Researcher: The target is a DUF1857 family protein from Chitinivorax, possibly just one domain of it.

Target sequence: MRFEHVIVINDPGHPLATPLTVNQVWQGLLLRARAPQLFMQGVERISVDESSDVLLREMLLGQLLVRDRIHLQAPHRLHFETEPSDQHPGGQLVVTIEAPTAETLIVRFVYDTPHDESAEGEEAQLLGYLKAAYQANDVDAVRRIRELAAAGKLDE

Starting 80-residue minibinder: GLSLASMLEIVFFIYKKLGLPSRDFKLYMKDPEKLAEAKAISDEQAAKAYGSKEAKDKEVAFLQSLLKRLQKRIEKAQAQ

Co-folded model of the target and the binder:
Amino acid sequence: MRFEHVIVINDPGHPLATPLTVNQVWQGLLLRARAPQLFMQGVERISVDESSDVLLREMLLGQLLVRDRIHLQAPHRLHFETEPSDQHPGGQLVVTIEAPTAETLIVRFVYDTPHDESAEGEEAQLLGYLKAAYQANDVDAVRRIRELAAAGKLDE
Amino acid sequence: GLSLASMLEIVFFIYKKLGLPSRDFKLYMKDPEKLAEAKAISDEQAAKAYGSKEAKDKEVAFLQSLLKRLQKRIEKAQAQ
């Protein structure tokens, strides 16, 4: 299952939201990578080991251990690679901060997971809920990033 | 089939939709009747989100039924 989700951060045609800088968005996304429990329900961080531009992250999803390798290209790109296991099929997420124009800022989330999109019945419905879960987590993360930025916590 | 990881992500998404705290995951997985009792949003919020009390009650009942089926699948996957 491969799909993308674009969230508009700065939209010159919709001035109600306070604009964010690339650095504020980057620091927010980096915090989400380092401390996923602050952004997502059902997860706990066990460890994060940062070496150069790679984070090796262990977390619990419920009681399930999940290991990620996260490649950083500051301040524009994060690439999450989830390690396959008996109970996790693995997958990839690429997150990019993009400025299509001088006044527009977006974040693009590109998911690539080994799910069978030819499924039917309840399995197709559950894959739909899984996609909705990923999209909702991204929306909530941006909302949380805006809150942190408004509190002055993302200015470095 | 869906993996254990994918089923857990769907479960936590549904918990959020029902306004349920994720810290009670073990409780809800062991006792589906606790899930049926846990109505976490007010009727006022439900009217905003669902358009009526009847629409809210229908959605909640569906999500609770789906969680019961997912719980069985998760338990089977964990027993292996």

Where does the binder sit?

Modeller: Its first and fourth helices meet a target helix carrying L126, Y129 and L130, and the first also reaches target strand residues L61 and L64 and nearby loops. Every structure here is computed, as is each verdict on whether binding improves, weakens or holds.

Researcher: What does S3→W + F12→Y do?

Modeller: It is far inferior to the start by the score, with no reliable pose. Binder S3 originally touches target P89, and F12 rests on target G42, L61 and G62. A bulky indole or an added hydroxyl may not fit there.

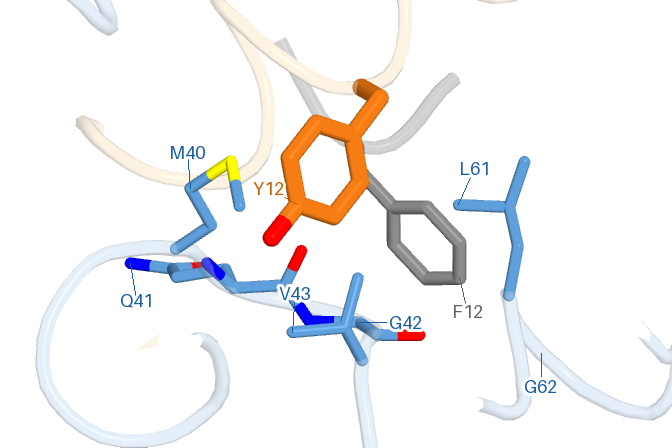
F12→Y laid onto the earlier pose near target G42, L61 and G62, with the old side chain gray, the new orange and target residues blue. These views use one predicted model apiece and draw its polar contacts as dashes; the text counts only contacts that most of the models share.

Researcher: And I10→M + E37→K + K39→F?

Modeller: Far inferior too, and the binder's placement is uncertain. Only I10 has steady contacts beforehand, with target L126, Y129 and L130, but any of the three could be responsible.

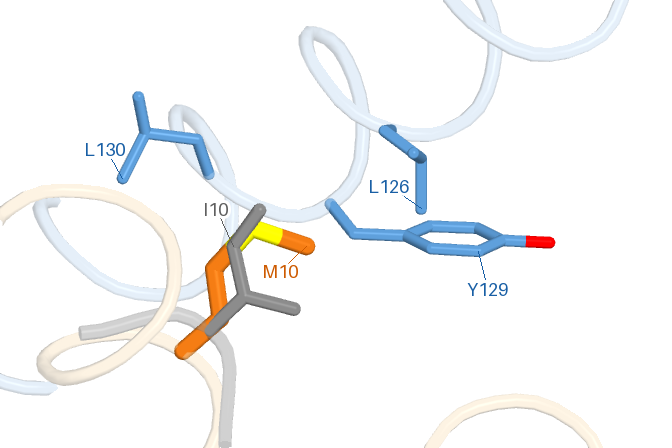
I10→M beside target L126, Y129 and L130.

Researcher: How about L8→R + I41→W?

Modeller: By the score it is far inferior, again without a trustworthy pose. Binder L8 lies against target L61 and L64, greasy neighbours that probably suit a charged arginine poorly. I41, in a binder loop, has no lasting contact.

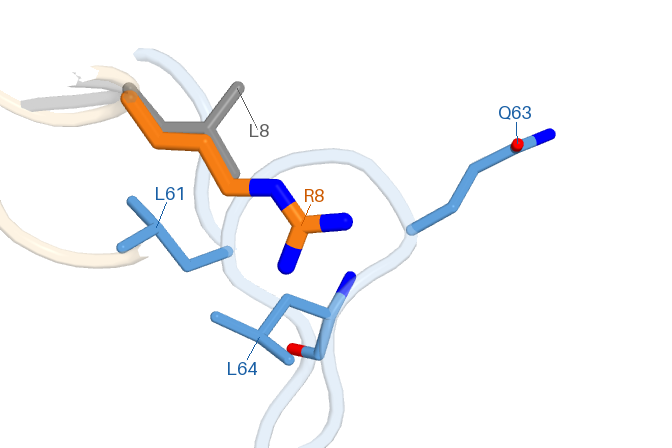
L8→R laid onto the earlier pose near target L61 and L64.

Researcher: What about E9→W + F25→Q + R69→K?

Modeller: This variant is inferior. Tryptophan touches target M40, L61 and Y134 but gives up glutamate's hydrogen bond to Y134. K69 only grazes target E122, where arginine forms a salt bridge, and Q25 loses a faint touch on target G62. The lost polar pairings may outweigh the new packing.

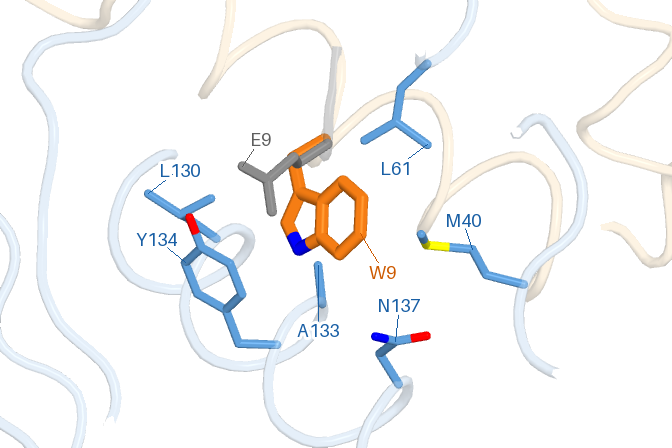
E9→W among target M40, L61 and Y134.

Researcher: And S6→N + K26→Y + R69→V?

Modeller: The score rates it inferior. N6 keeps serine's hydrogen bond to target H115 and adds one to Y134, while Y26 keeps touching target Q63 and bonds to E44 and the G62 backbone. Valine, however, cannot form the E122 salt bridge. Both R69 replacements lose that bridge, suggesting it matters.

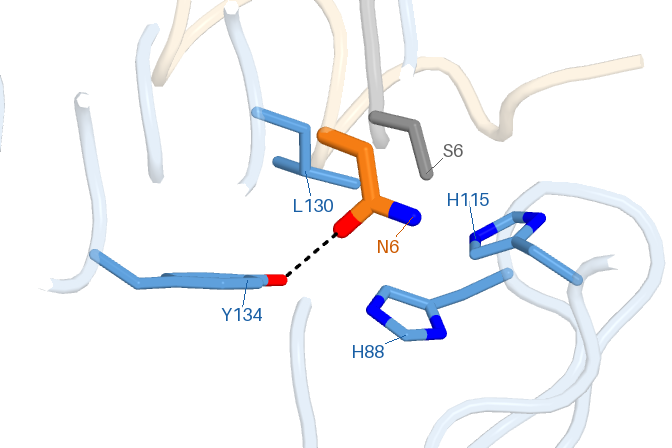
S6→N near target H115, L130 and Y134.

Researcher: What comes of I10→M + G19→K + S22→I?

Modeller: A far inferior score, and no dependable pose. Besides altering I10 on the target helix, it replaces S22, which touches target Q41, and enlarges the noncontacting G19. The contacts don't single out a cause.

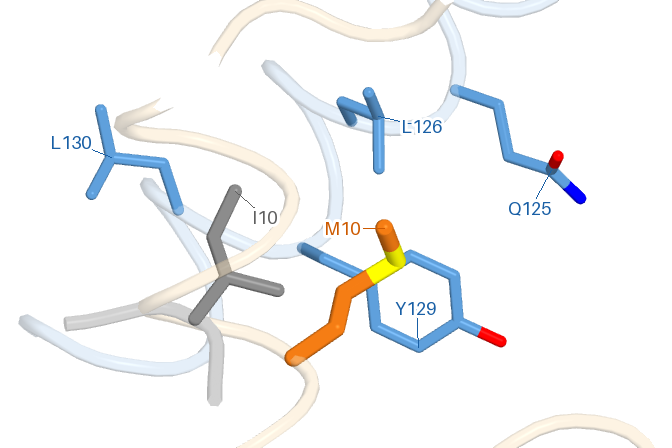
I10→M laid onto the earlier pose near target L126, Y129 and L130.

Researcher: And E9→D + F13→M?

Modeller: It is inferior, and its pose is uncertain. The shorter aspartate may not reach target Y134, and methionine lacks the flat ring that F13 lays across target Y129, A132, A133 and A136.

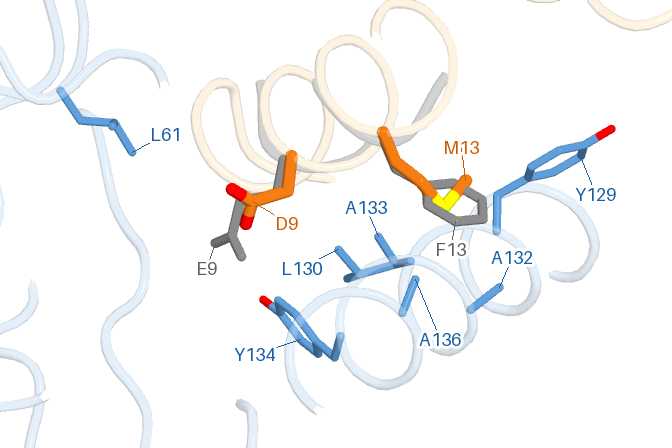
E9→D + F13→M near target Y129, A133 and Y134.

Researcher: How does K16→L + K17→Y + G19→N fare?

Modeller: It is superior by the score and becomes the working design. Position 16 trades a salt bridge with target D140 for packing against M40 and N137. Y17 covers target A132, A133 and A136, where lysine had no steady contact, and N19 brushes target Q41. Burying those small alanines under a ring plausibly helps, though the pose also shifts, costing binder A5 its backbone hydrogen bond to target Q87.

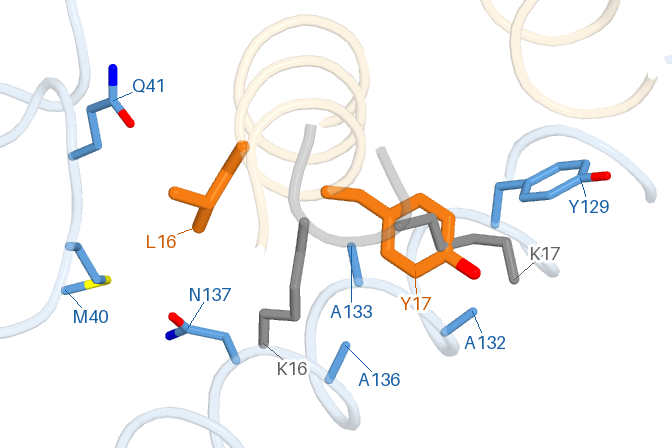
K16→L + K17→Y near target M40, A133, A136 and N137, with the old binder laid onto the new pose.

Researcher: From there, L16→Q + L70→H?

Modeller: Far inferior to the working design, with no convincing pose. Both leucines give way to more polar side chains, which probably weakens packing, at target M40 for position 16 and target L126 for position 70.

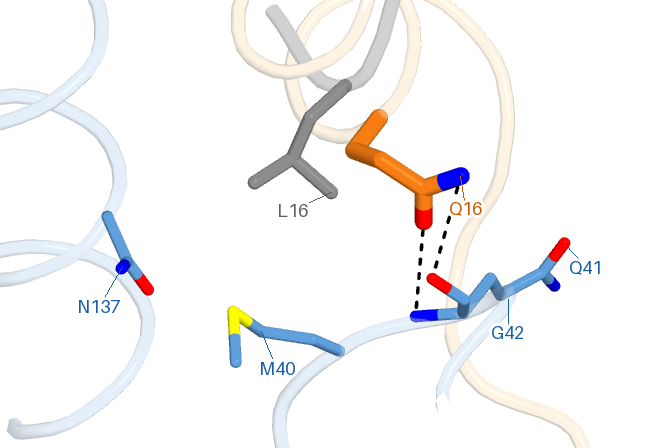
L16→Q near target M40 and N137.

Researcher: And L2→K + L63→M?

Modeller: That scores as inferior. Binder L2 touches target E123 and L127, with a backbone hydrogen bond to E123, whereas lysine holds no steady contact. M63 still meets target Y129. The pose moves and binder S6 loses its bond to target H115, so L2 may be anchoring this end.

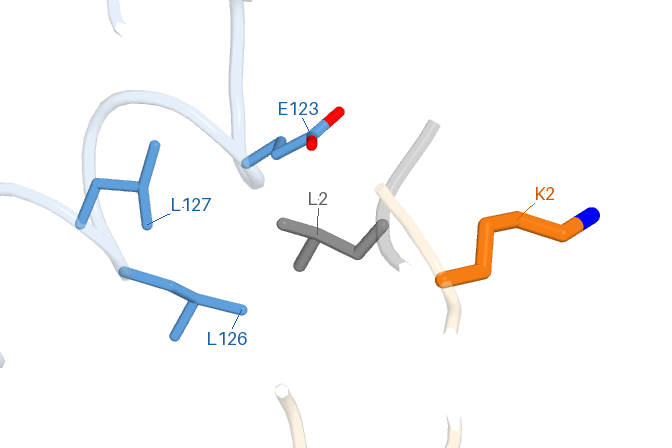
L2→K near target E123, L126 and L127.

Researcher: What of S6→A + E37→K + K39→F?

Modeller: The variant is far inferior, and its placement is doubtful. Alanine removes the hydroxyl that bonds to target H115, but the noncontacting pair on the binder's second helix also appeared in an earlier far inferior variant and could be the cause.

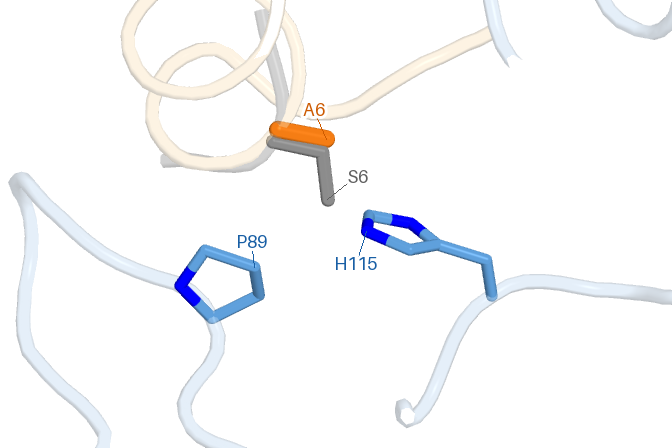
S6→A near target P89 and H115.

Researcher: And I10→M + L63→I?

Modeller: Superior by the score, so both mutations join the working design. M10 keeps target L126 and L130 and also reaches L127, perhaps because methionine is longer and more flexible. I63 stays on target Y129. Binder I14 gains target L126 and binder E59 bonds to Y129, while S6 loses its H115 bond. The earlier I10→M losses may reflect its companions or the older pose.

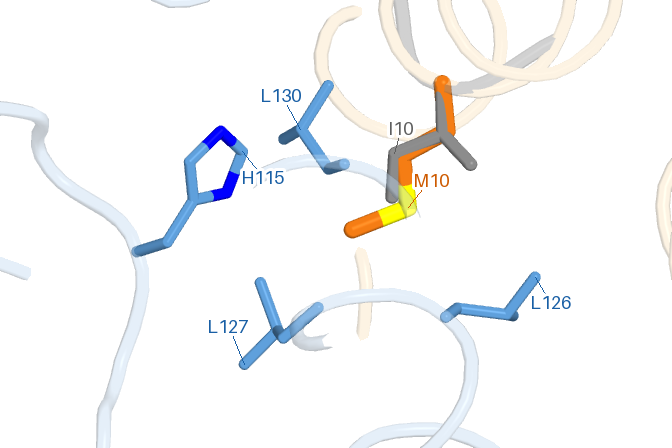
I10→M among target L126, L127 and L130.

Researcher: What about S6→A + K56→H?

Modeller: It comes out far inferior, without a reliable pose. Binder S6 now only skims target P89 and H115, and K56 has no steady contact, so the contacts offer no explanation.

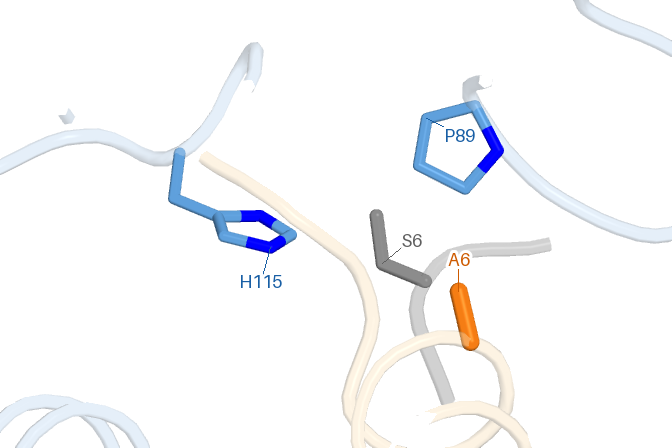
S6→A beside target P89 and H115.

Researcher: And K39→F + K48→E?

Modeller: The score puts it far inferior. Neither position holds the target before or after, yet contacts shift: binder F12, I14 and L20 lose target G42, L126 and A136 respectively, while others form. The effect seems indirect. Every variant with K39→F is far inferior, though none isolates it.

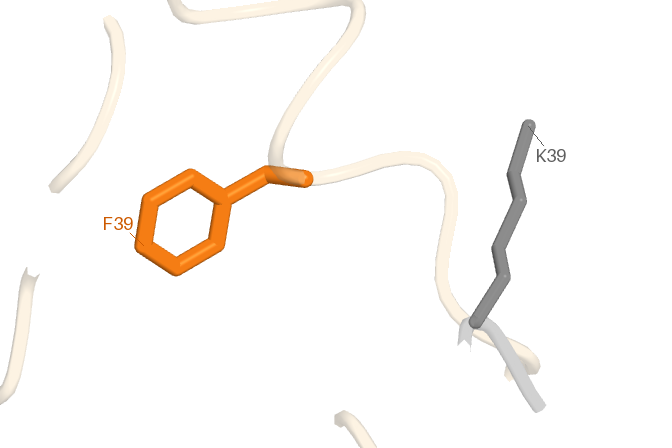
K39→F, with the old binder laid onto the new pose and no target residue close enough to draw.

Researcher: How about M10→I + L16→Y + Y17→K?

Modeller: Far inferior, with the pose in doubt. It reverses the mutations that reach target L127 and cover the target's alanines, and a tyrosine at 16 may crowd target M40.

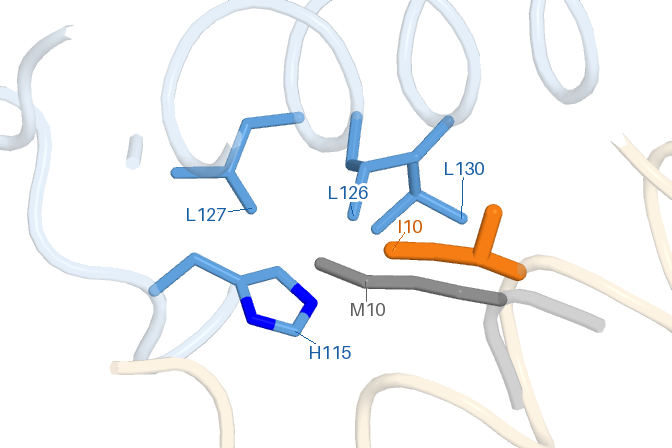
M10→I near target L126, L127 and L130.

Researcher: And S6→A + V11→Q + P21→A?

Modeller: This one is far superior by the score and becomes the working design. A6, like serine, only skims target P89 and H115, Q11 newly brushes target Q63, and position 21 stays out of contact. Nearby, binder L8 moves from target L64 to Q63, while E9 and F13 pick up L64. Replacing a proline within the first helix may steady it, and alanine favors helices, but no mutation is isolated. Evidently S6→A can be tolerated.

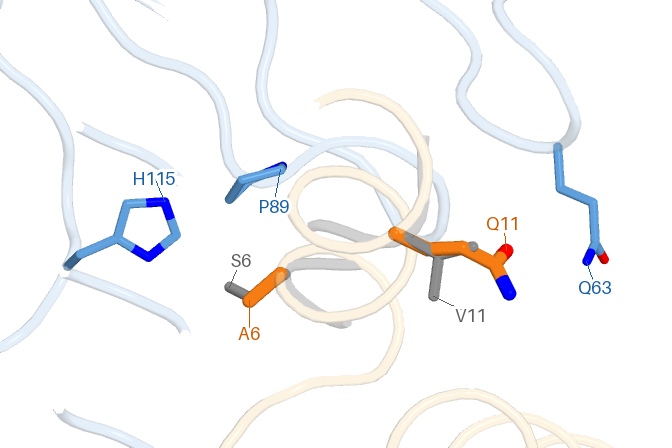
S6→A + V11→Q near target Q63, P89 and H115.

Researcher: What does A47→K + D57→E do?

Modeller: It is level by the score, so the working design stays. These positions, on the binder's third and fourth helices, make no steady target contact in either form.

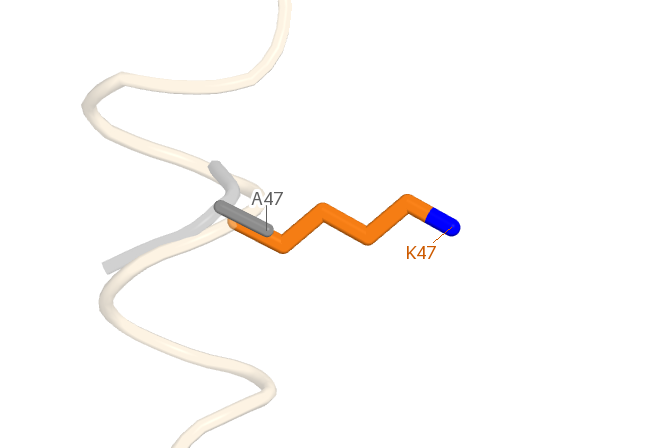
A47→K, with no target residue close enough to draw.

Researcher: Which design is best overall?

Modeller: The one carrying S6→A + I10→M + V11→Q + K16→L + K17→Y + G19→N + P21→A + L63→I. It is far superior to the start by the score, with a confidently predicted interface.

Final sequence: GLSLAAMLEMQFFIYLYLNLASRDFKLYMKDPEKLAEAKAISDEQAAKAYGSKEAKDKEVAFIQSLLKRLQKRIEKAQAQ

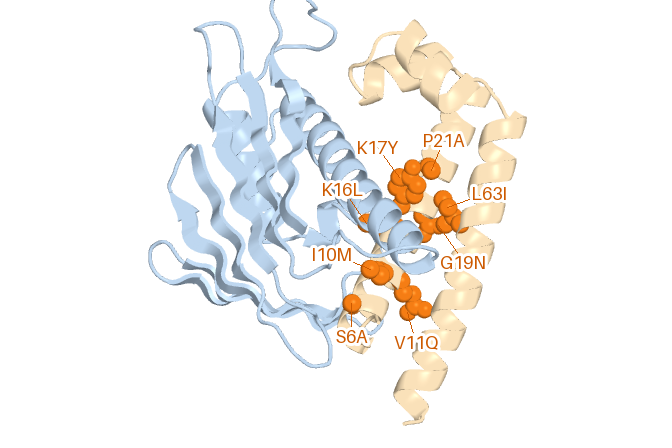
The final complex, with the target pale blue, the binder pale orange and side chains that differ from the start as orange spheres.

Researcher: So what does this target want from a binder?

Modeller: The predictions favor broad hydrophobic coverage of the target helix. Binder M10, I14, F62, I63, L66 and L70 surround target L126, Y129 and L130, and the aromatic Y17 covers its alanines. Binder F12 and F13 meet target L61, and L16 meets target M40.

Specific polar partners complete the site. Binder E9 hydrogen-bonds to target H115 and Y134, R69 and R73 pair with the acidic E122 and E123 patch, and R23 pairs with target D140. The first helix appears to do best without its proline.

The predictions argue against charged or polar replacements for binder leucines 2, 8, 16 and 70, against replacing E9 or R69, and against phenylalanine at 39. Since mutations always come in groups, each of these preferences remains an inference.